# An antibody interface on a muconolactone isomerase domain

This site asks a binder to cover hydrophobic side chains, accommodate nearby charges and pair with exposed backbone, all across a mix of helix, strand and loop. The target is a muconolactone isomerase domain-containing protein from Actinomycetes, and the binder is an antibody Fv. All structures and binding outcomes here are computed rather than measured.

Target sequence: MPTFMVIATFDPETDLPQMKSVIAEEVAQVKVLQGEGRLTSLHISSARGTVFLGILAEDAAEAQATVQTLPMAKWWAIDVYPTDQPPA

Starting Fv: VH: EVQLVESGAEVKKPGSSVKVSCMASGGTLNDYAVSWVRQAPGQGLEWMGGIYPSRGKTNYAQKFQGRVTITADASTSTVYMELSSLRSEDTAVYYCARLFLLITLGVISAALDVWGQGTTVTVSS VL: QSALTQPASLSGSPGQSITISCSGSSSYMGDYALVSWYQQHPGKAPKLIIYDVSKRPSGVSDRLSGSKSGTTASLTISGLQAEDEADYYCSSVPSLLRSVFGGGTKLTVL

Backbone model:
């Protein structure tokens, strides 16, 4: 199953108090996706307003749908990149 | 240590425009949201607008919509604020300020942590 | 008109504690509000002294503390000193590219 790199960028109009109010739900969903093996990495660049997510999925549409289950995704512009594993 | 250095004082006539620059020293503004805040003599702080330079996105206070334009030049790490159709009530000190932003799974924090020295703009006939 | 309401002036004696209030609508000062405080001495730029309601940046005295109850935030300065005489502004960040300020409080140390 391929890995996708998902790049999520915060909208400048992001409602920060509302986003703060869903942190517990975000953490819970992250744990669900990690437990299912679907979220393989998570990195946040606060200075750039950008989140990087490694997603195991069958195709790009599934990768995007997986990321959109996160409560904070409603404030994201989402770009999905297929990735290749380098040869061993 | 990052410092924000603004352009020098300006004296303008009513109806003209002013463009104030804000440049980082000892760092960069390219990765930070930047706000412009003004302060008329003896008055409080008034947020005018902001820019997210890496994305070129802007937002303006309604009071200034249509008169204020905020831009960025990534090659020089400089942010600009231009205010048009100047009136005597636009006489103020104009500050740029950098937004500290931290977003993690456990914390969301935002505040204006570094301020320029201020640019005095005087509008008189 | 300021989005946040502060008393226009307060005074206190050296060594005392003083509390500056800051109130607003729930959209600016509700639950999860991102509240900051700024100190401004005459002729100087504002300086961040409190963020996220109660946190102090490095180099800010522990005599300054922040709190919030309901839609009212408070800045408390204990052990008042002459250098605390300044204007104080509360602020809220409702979105990434929007900040709002209180009208400011002139603190006099007598």
């Amino acid at each position: 199953m391929p890995t996708f790199m998902v790049i999520a960028t915060f909208d400048p109009e992001t409602d920060l108090p509302q986003m703060k109010s869903v942190i517990a739900e975000e953490v819970a969903q992250v744990k669900v996706l990690q437990g299912e093996g679907r979220l393989t990495s998570l990195h946040i660049s606060s200075a750039r307003g950008t989140v990087f997510l490694g997603i195991l999925a069958e195709d790009a549409a599934e990768a995007q749908a997986t990321v959109q289950t996160l409560p904070m995704a409603k404030w994201w512009a989402i770009d999905v990149y297929p990735t290749d594993q380098p040869p061993a | 240590e990052v410092q924000l250095v603004e352009s020098g004082a300006e004296v303008k006539k009513p109806g003209s425009s002013v463009k104030v620059s804000c440049m980082a020293s000892g760092g960069t503004l390219n990765d930070y949201a930047v706000s412009w805040v003004r302060q008329a003599p003896g008055q409080g702080l008034e947020w005018m607008g902001g820019i997210y330079p890496s994305r070129g996105k802007t937002n303006y206070a309604q009071k200034f919509q249509g008169r204020v334009t905020i831009t960025a030049d990534a090659s020089t790490s400089t942010v600009y604020m231009e205010l048009s159709s100047l009136r005597s009530e636009d006489t103020a000190v104009y500050y740029c300020a950098r937004l500290f932003l931290l977003i993690t799974l456990g914390v969301i924090s935002a505040a204006l942590d570094v301020w320029g020295q201020g640019t005095t703009v005087t509008v008189s006939s | 008109q300021s989005a946040l309401t502060q008393p226009a002036s307060l005074s206190g004696s050296p060594g005392q504690s003083i509390t500056i209030s800051c109130s607003g609508s729930s959209s600016y000062m509700g639950d999860y509000a991102l509240v900051s405080w700024y100190q401004q001495h005459p002729g100087k730029a504002p300086k961040l002294i409190i963020y996220d309601v109660s946190k102090r940046p490095s180099g800010v005295s522990d005599r300054l503390s922040g709190s919030k109850s309901g839609t009212t935030a408070s800045l408390t300065i204990s052990g008042l000193q002459a250098e605390d005489e300044a204007d104080y502004y509360c602020s809220s960040v409702p979105s990434l590219l929007r900040s709002v300020f209180g009208g400011g409080t002139k603190l006099t140390v007598l």

Binder residues are marked VH or VL and numbered sequentially along each chain; unmarked residues belong to the target. Each step makes scripted swaps in the template, the best design so far, which changes only when a variant beats it.

## The Lys20 helix and the Pro12 loop

Step 1 swaps VL Tyr32 to Gly and VL Leu96 to Ile, a neutral change for predicted binding. Glycine only grazes Pro17 and Lys20, where the ring also covered Ser21. VL Ile96 still lies against Pro12 and Leu16, while its backbone hydrogen bond shifts from Thr14 to Pro12. The aromatic ring appears dispensable.

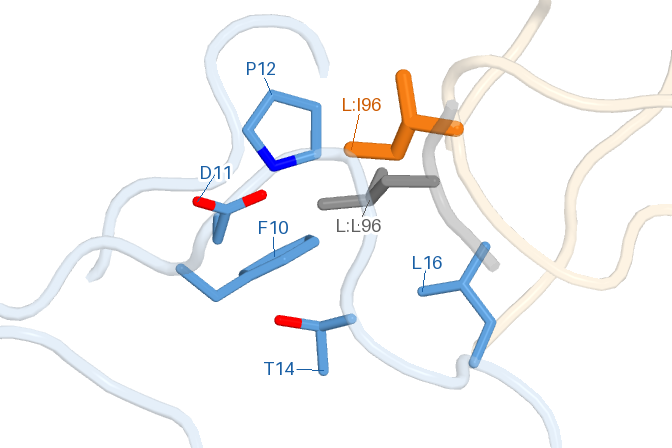
VL Leu96 to Ile near Pro12, Thr14 and Leu16, with the old side chain gray, the new one orange and target residues blue. Throughout, dashed lines are the polar contacts of just the one model drawn; only those that persist from model to model count as bonds in the text.

After step 2, VH Leu102 to Phe with VL Leu97 to Phe, the binder shows a predicted loss in affinity. VH 102 hardly reaches Ser46 either way. VL Phe97 still rests on Pro12 but loses the backbone hydrogen bond to it. The ring may displace the loop, though the two swaps cannot be separated.

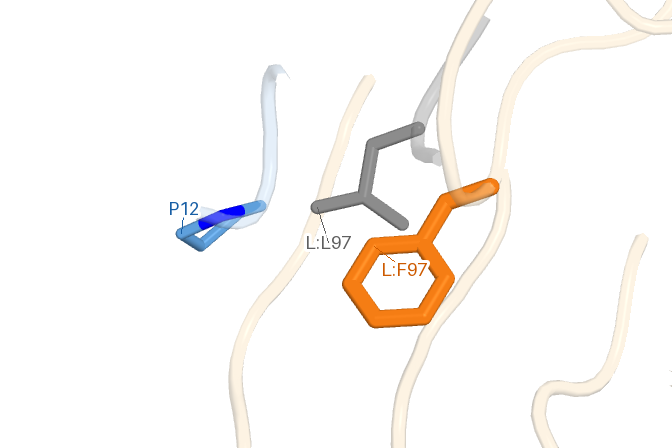
VL Leu97 to Phe beside Pro12.

Step 3, VH Thr104 to Ala with VL Tyr32 to Asn, is worth a look because it doesn't move modelled binding. VH 104 stays at the fringe of Ile44, and the small, polar VL Asn32 covers Pro17, Lys20 and Ser21 as tyrosine did.

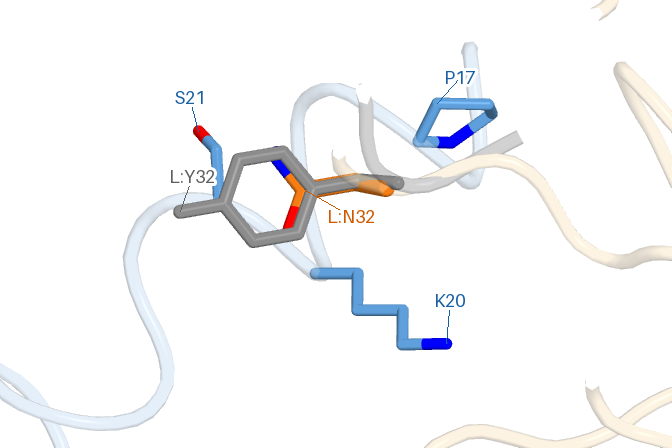
VL Tyr32 to Asn against Pro17, Lys20 and Ser21.

In step 4, the computed effect of VH Leu102 to Met and VH Ile108 to Val is neutral. The methionine remains marginal to Ser46. The valine keeps Met19, Lys20 and Ile23 and adds Leu16, so a shorter hydrophobic side chain seems sufficient for this helix face.

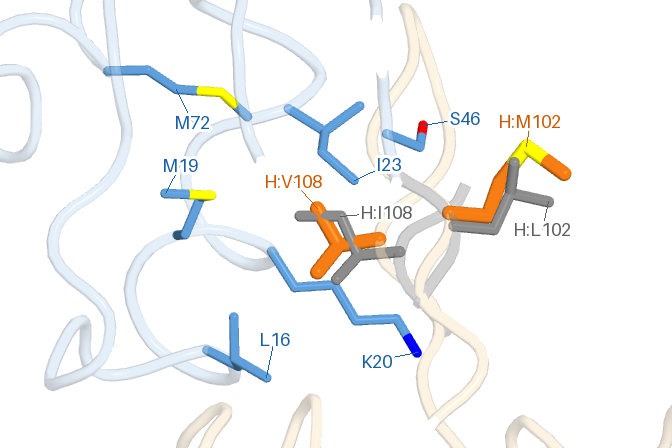
VH Ile108 to Val and VH Leu102 to Met, with Leu16, Met19, Lys20, Ile23 and Ser46.

Following step 5, VH Thr104 to Ile and VL Leu34 to Lys, predicted binding is greatly reduced. No reliable complex emerges, so the new contacts are unknown. VH Thr104 only skirted Ile44, whereas VL Leu34 sat against Leu16 and Lys20. A positive charge between a hydrophobic residue and another lysine is the likelier cause, although neither swap is tested alone.

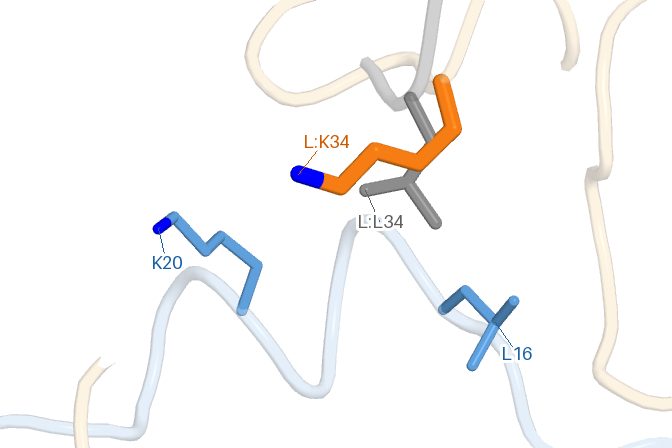
VL Leu34 to Lys, with Leu16 and Lys20.

## Around Arg48 and Ile23

Benchmarked against the template, step 6, VH Asp31 to Asn, ranks about equally for predicted binding. Removing the charge ends the salt bridge to Arg48, but the amide still packs against it. The template remains the starting design.

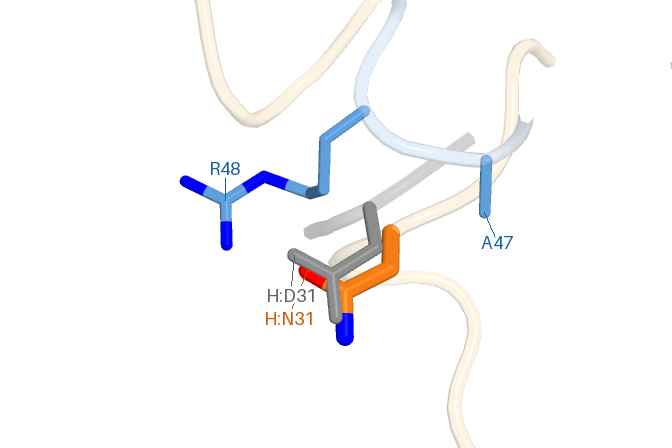
VH Asp31 to Asn near Ala47 and Arg48.

Introduced in step 7, VH Val107 to Ser is a predicted improvement. Both side chains merely brush Ile23, so local contacts don't explain the gain. Elsewhere, VH Arg55 settles onto Pro12 and VH Ile103 trades Met19 for Ile44, suggesting that the loops reseat. This variant becomes the template.

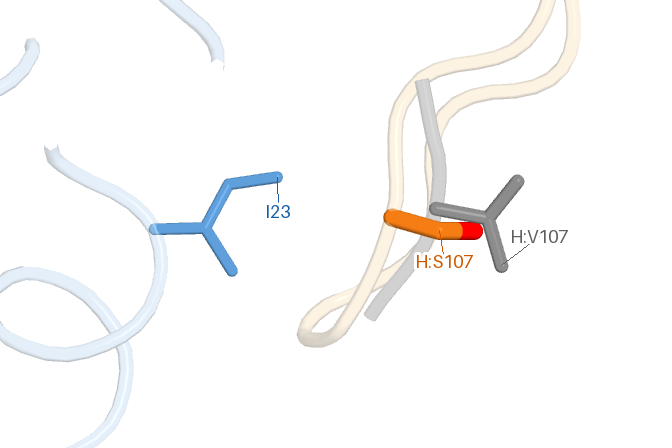
VH Val107 to Ser near Ile23.

After step 8, VH Asp31 to Asn on the new template, the binder shows a loss in computed affinity. The Arg48 salt bridge gives way to a hydrogen bond. VH Arg55 also loses Pro12 and its bond to the Phe10 backbone, and VL Leu96 leaves Phe10. Since the same swap was neutral earlier, these distant losses may matter more than the charge.

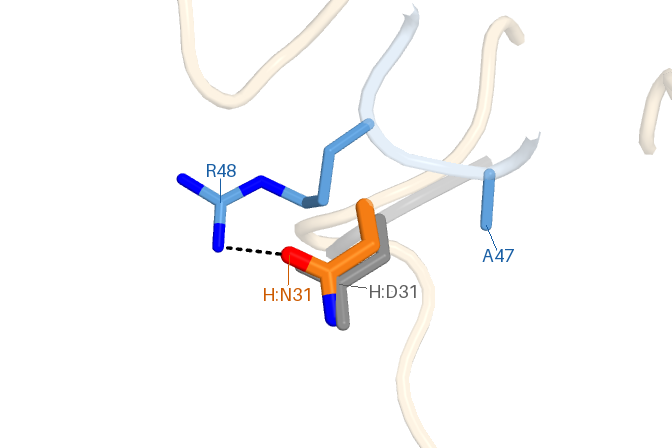
VH Asp31 to Asn, with Ala47 and Arg48.

## CDR-H3 and CDR-L3 across the strands and helices

Step 9, VH Leu101 to Gln with VH Leu105 to Ile, merits a look because it improves predicted binding. Where leucine only leaned on Ser46, the glutamine amide hydrogen-bonds to its backbone. VH Ile105 keeps Val30 and Leu42 and adds Val27 and Ile44, a plausible fit of a branched side chain to an aliphatic patch. Either swap could be responsible, and both enter the template.

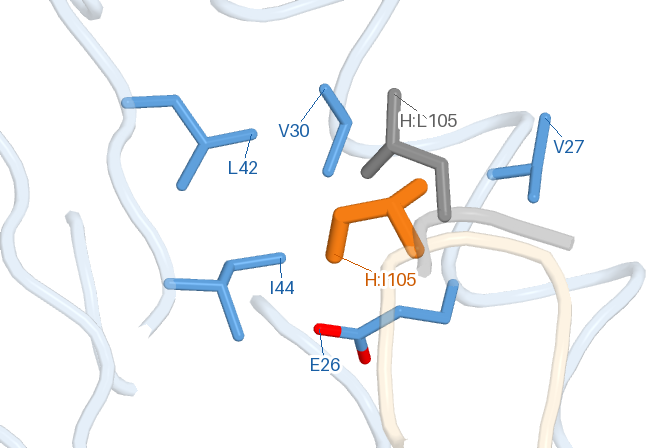
VH Leu105 to Ile among Val27, Val30, Leu42 and Ile44.

The modelled effect of step 10, VH Ile105 to Trp, is negative. The indole retains Val27, Val30 and Leu42 but loses Ile44, and VH Ile108 comes off Leu16. A broad, rigid ring probably fits this patch less well.

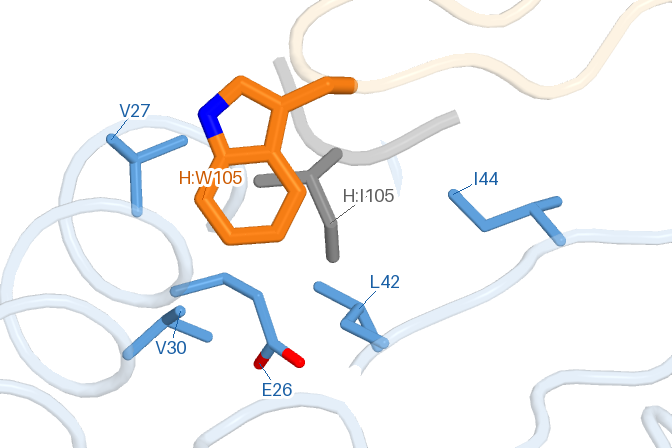
VH Ile105 to Trp among Val27, Val30, Leu42 and Ile44.

Following step 11, VH Ile108 to Tyr, predicted binding is essentially unaltered. Tyrosine keeps Leu16 and Met19, gives up packing on Lys20 and Ile23, and forms a hydrogen bond with Lys20 that involves backbone. VH Ile103 gains Ile44, Ser46 and Gly49, while VH Ile105 loses Val27 and Ile44 and VH Lys57 loses a salt bridge to Asp11. These changes seem to cancel.

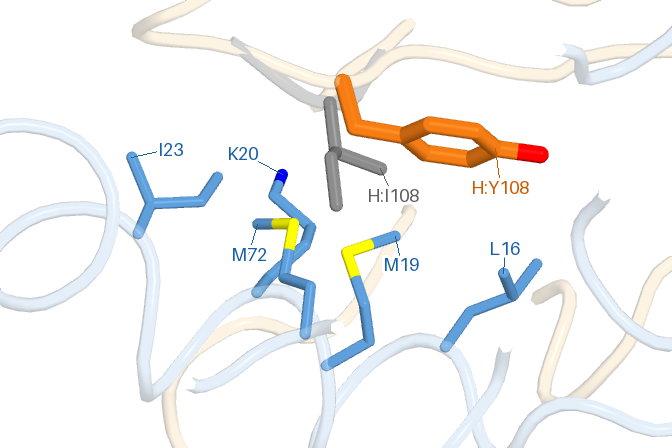
VH Ile108 to Tyr, with Leu16, Met19, Lys20 and Ile23.

Set against the template, step 12, VH Leu102 to Ile, ranks about level for computed binding. Neither isomer does more than graze Ser46, so branching has little to act on.

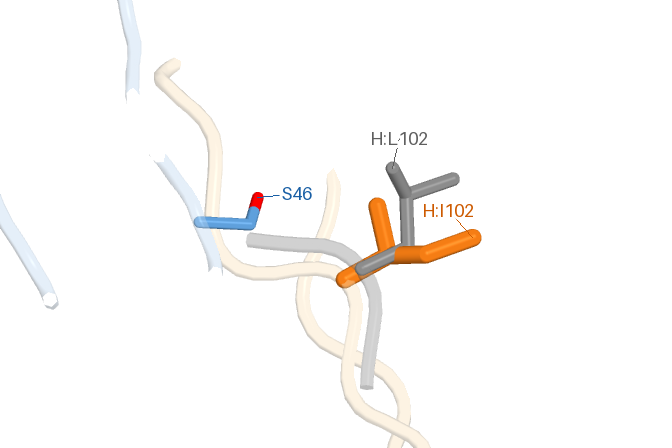
VH Leu102 to Ile near Ser46.

In step 13, VH Thr104 to Leu is a neutral change for predicted binding. Leucine packs against Ile44, which threonine scarcely reached, but VH Ile108 loses Leu16. An added hydrophobic contact need not bring a net gain.

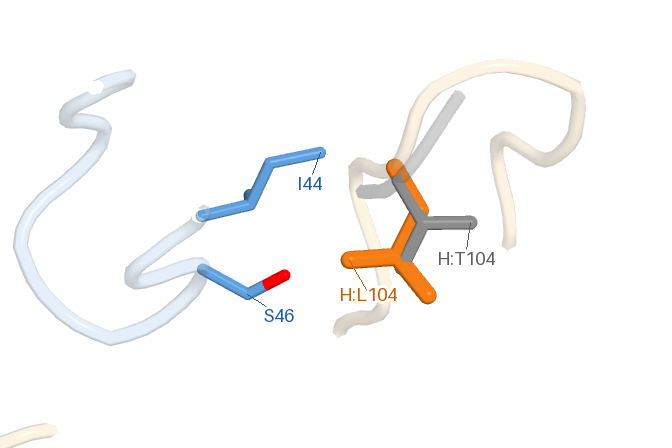
VH Thr104 to Leu near Ile44 and Ser46.

After step 14, VH Ile108 to Tyr with VL Pro94 to Leu, the binder shows a predicted gain in affinity. The tyrosine repeats its earlier contacts with Leu16, Met19 and Lys20, and VL 94 keeps its backbone hydrogen bond to Leu16. VH Ile103 gains Ile44 and Ser46 as VH Ile105 loses Ile44. Tyrosine alone was neutral on this template, which points to VL Leu94 or the combination. Removing proline may relax CDR-L3, but the contacts offer no clear explanation. Both swaps join the template.

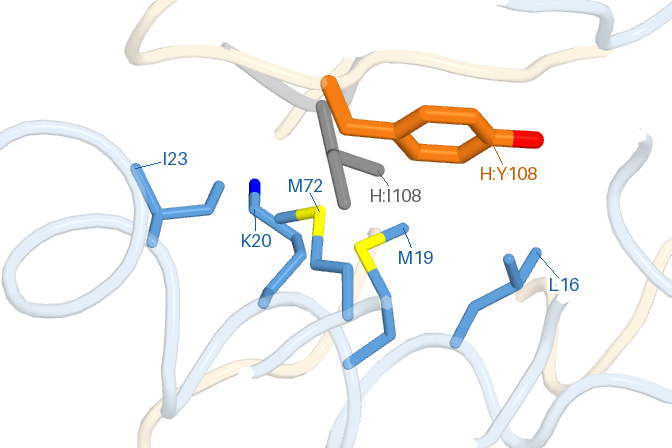
VH Ile108 to Tyr against Leu16, Met19 and Lys20.

## The Phe10 strand and the rim

Step 15, VH Ile103 to Leu with VL Leu96 to Arg, is of interest because it leaves modelled binding much the same. VH Leu103 loses Gly49 but keeps Phe10, Ile44 and Ser46, including the backbone hydrogen bond. VL Arg96 holds Pro12 and bonds to the Phe10 backbone, while VH Arg55 lets go of both. One arginine apparently stands in for the other.

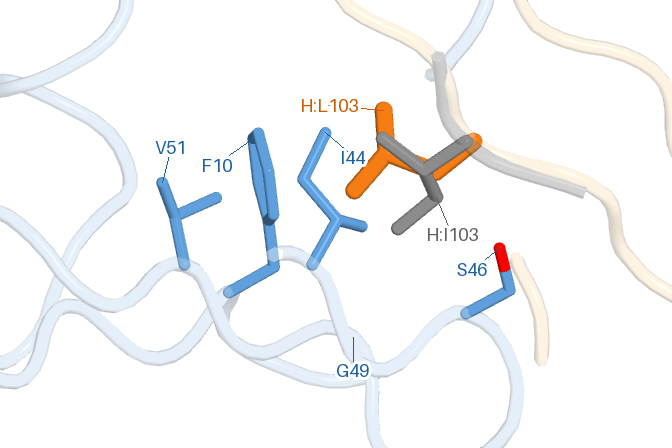
VH Ile103 to Leu, with Phe10, Ile44, Ser46 and Gly49.

In step 16, the predicted effect of VH Tyr32 to Asp and VL Tyr32 to Thr is neutral. VH 32 loses Ala47. VL Thr32 preserves the packing on Pro17, Lys20 and Ser21 and adds a hydrogen bond to the Pro17 backbone, while VH Tyr108 loses its bond to Lys20. Neither ring looks essential.

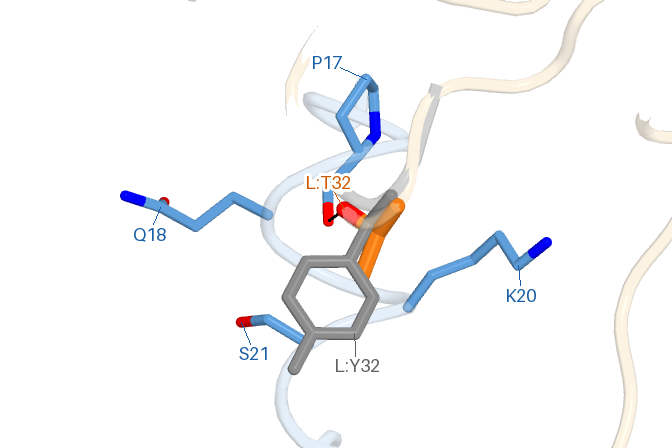
VL Tyr32 to Thr beside Pro17, Lys20 and Ser21.

Following step 17, VH Asp31 to Trp, computed binding is about unchanged. Tryptophan packs on Arg48 without a salt bridge. Aromatic rings often lie favorably against arginine, which may offset the lost charge pair.

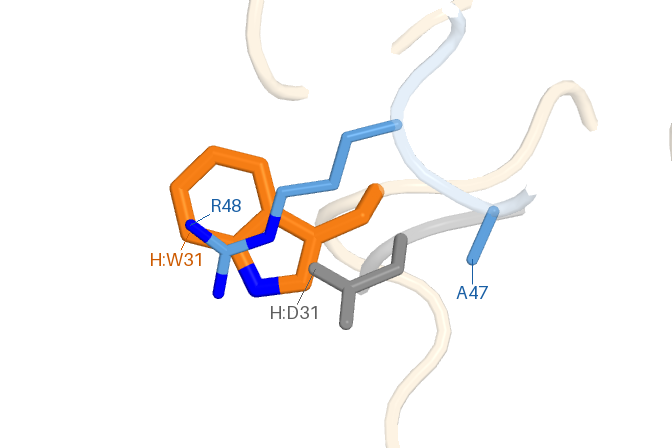
VH Asp31 to Trp near Ala47 and Arg48.

Compared with the template, step 18, VH Leu102 to Tyr with VH Ser107 to Leu, ranks about equally for predicted binding. The tyrosine scarcely meets Ser46, the leucine makes no lasting target contact where serine grazed Ile23, and VH Tyr108 loses its Lys20 bond. Serine's earlier benefit is therefore hard to attribute simply to polarity.

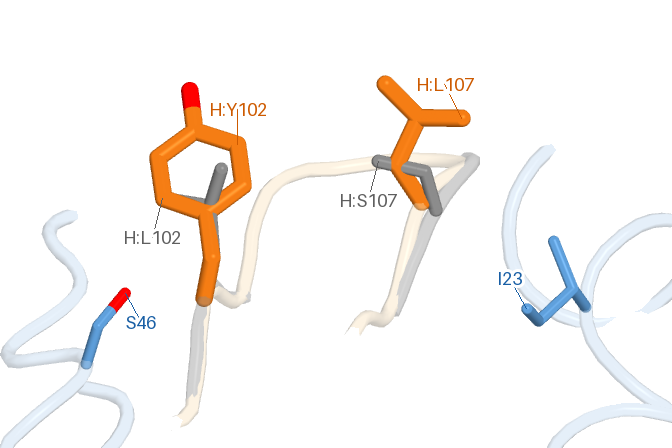
VH Leu102 to Tyr and VH Ser107 to Leu, with Ser46 and Ile23.

## What the target wants

The best design comes from step 14 and carries VH Gln101, VH Ile105, VH Ser107, VH Tyr108 and VL Leu94. Its modelled interface is confident, and its predicted binding is far better than at the start.

Final Fv: VH: EVQLVESGAEVKKPGSSVKVSCMASGGTLNDYAVSWVRQAPGQGLEWMGGIYPSRGKTNYAQKFQGRVTITADASTSTVYMELSSLRSEDTAVYYCARLFQLITIGSYSAALDVWGQGTTVTVSS VL: QSALTQPASLSGSPGQSITISCSGSSSYMGDYALVSWYQQHPGKAPKLIIYDVSKRPSGVSDRLSGSKSGTTASLTISGLQAEDEADYYCSSVLSLLRSVFGGGTKLTVL

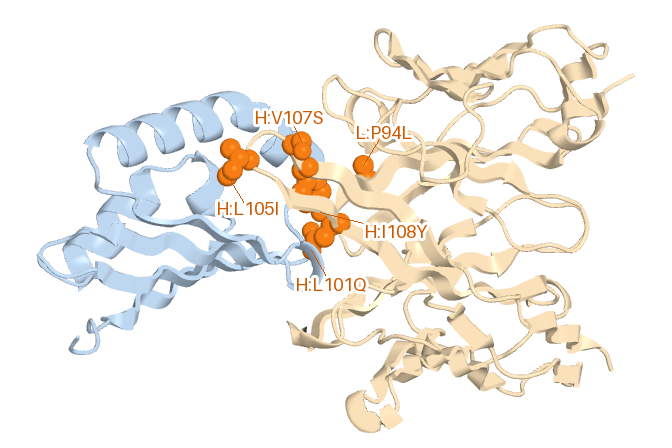
The final complex, with the target pale blue, the binder pale orange and side chains that differ from the start as orange spheres.

The predictions favor a hydrophobic center edged by hydrogen bonds to target backbone. They support isoleucine or leucine at VH 103 over Phe10 and Ile44, a branched aliphatic residue at VH 105 against Leu42, and an aliphatic or aromatic one at VH 108 over Leu16 and Met19. VL Leu34 covers Leu16 and Lys20, with VL Asp52 pairing with that lysine. Around this center, VH Gln101, VH Tyr52 and VH Arg55 bond to backbone at Ser46, Ala47 and Arg48, and Phe10 respectively, while VL Leu94 and VL Leu96 pair backbone to backbone with Leu16 and Pro12.

The models are tolerant at VL 32 and, in most variants, at VH 102 and VH 104. VH Ser107 helps relative to valine despite minimal contact, and the response at VH 31 varies with template and side chain. The predictions argue against tryptophan at VH 105 and, less certainly because they come from paired swaps, against lysine at VL 34 and phenylalanine at VL 97.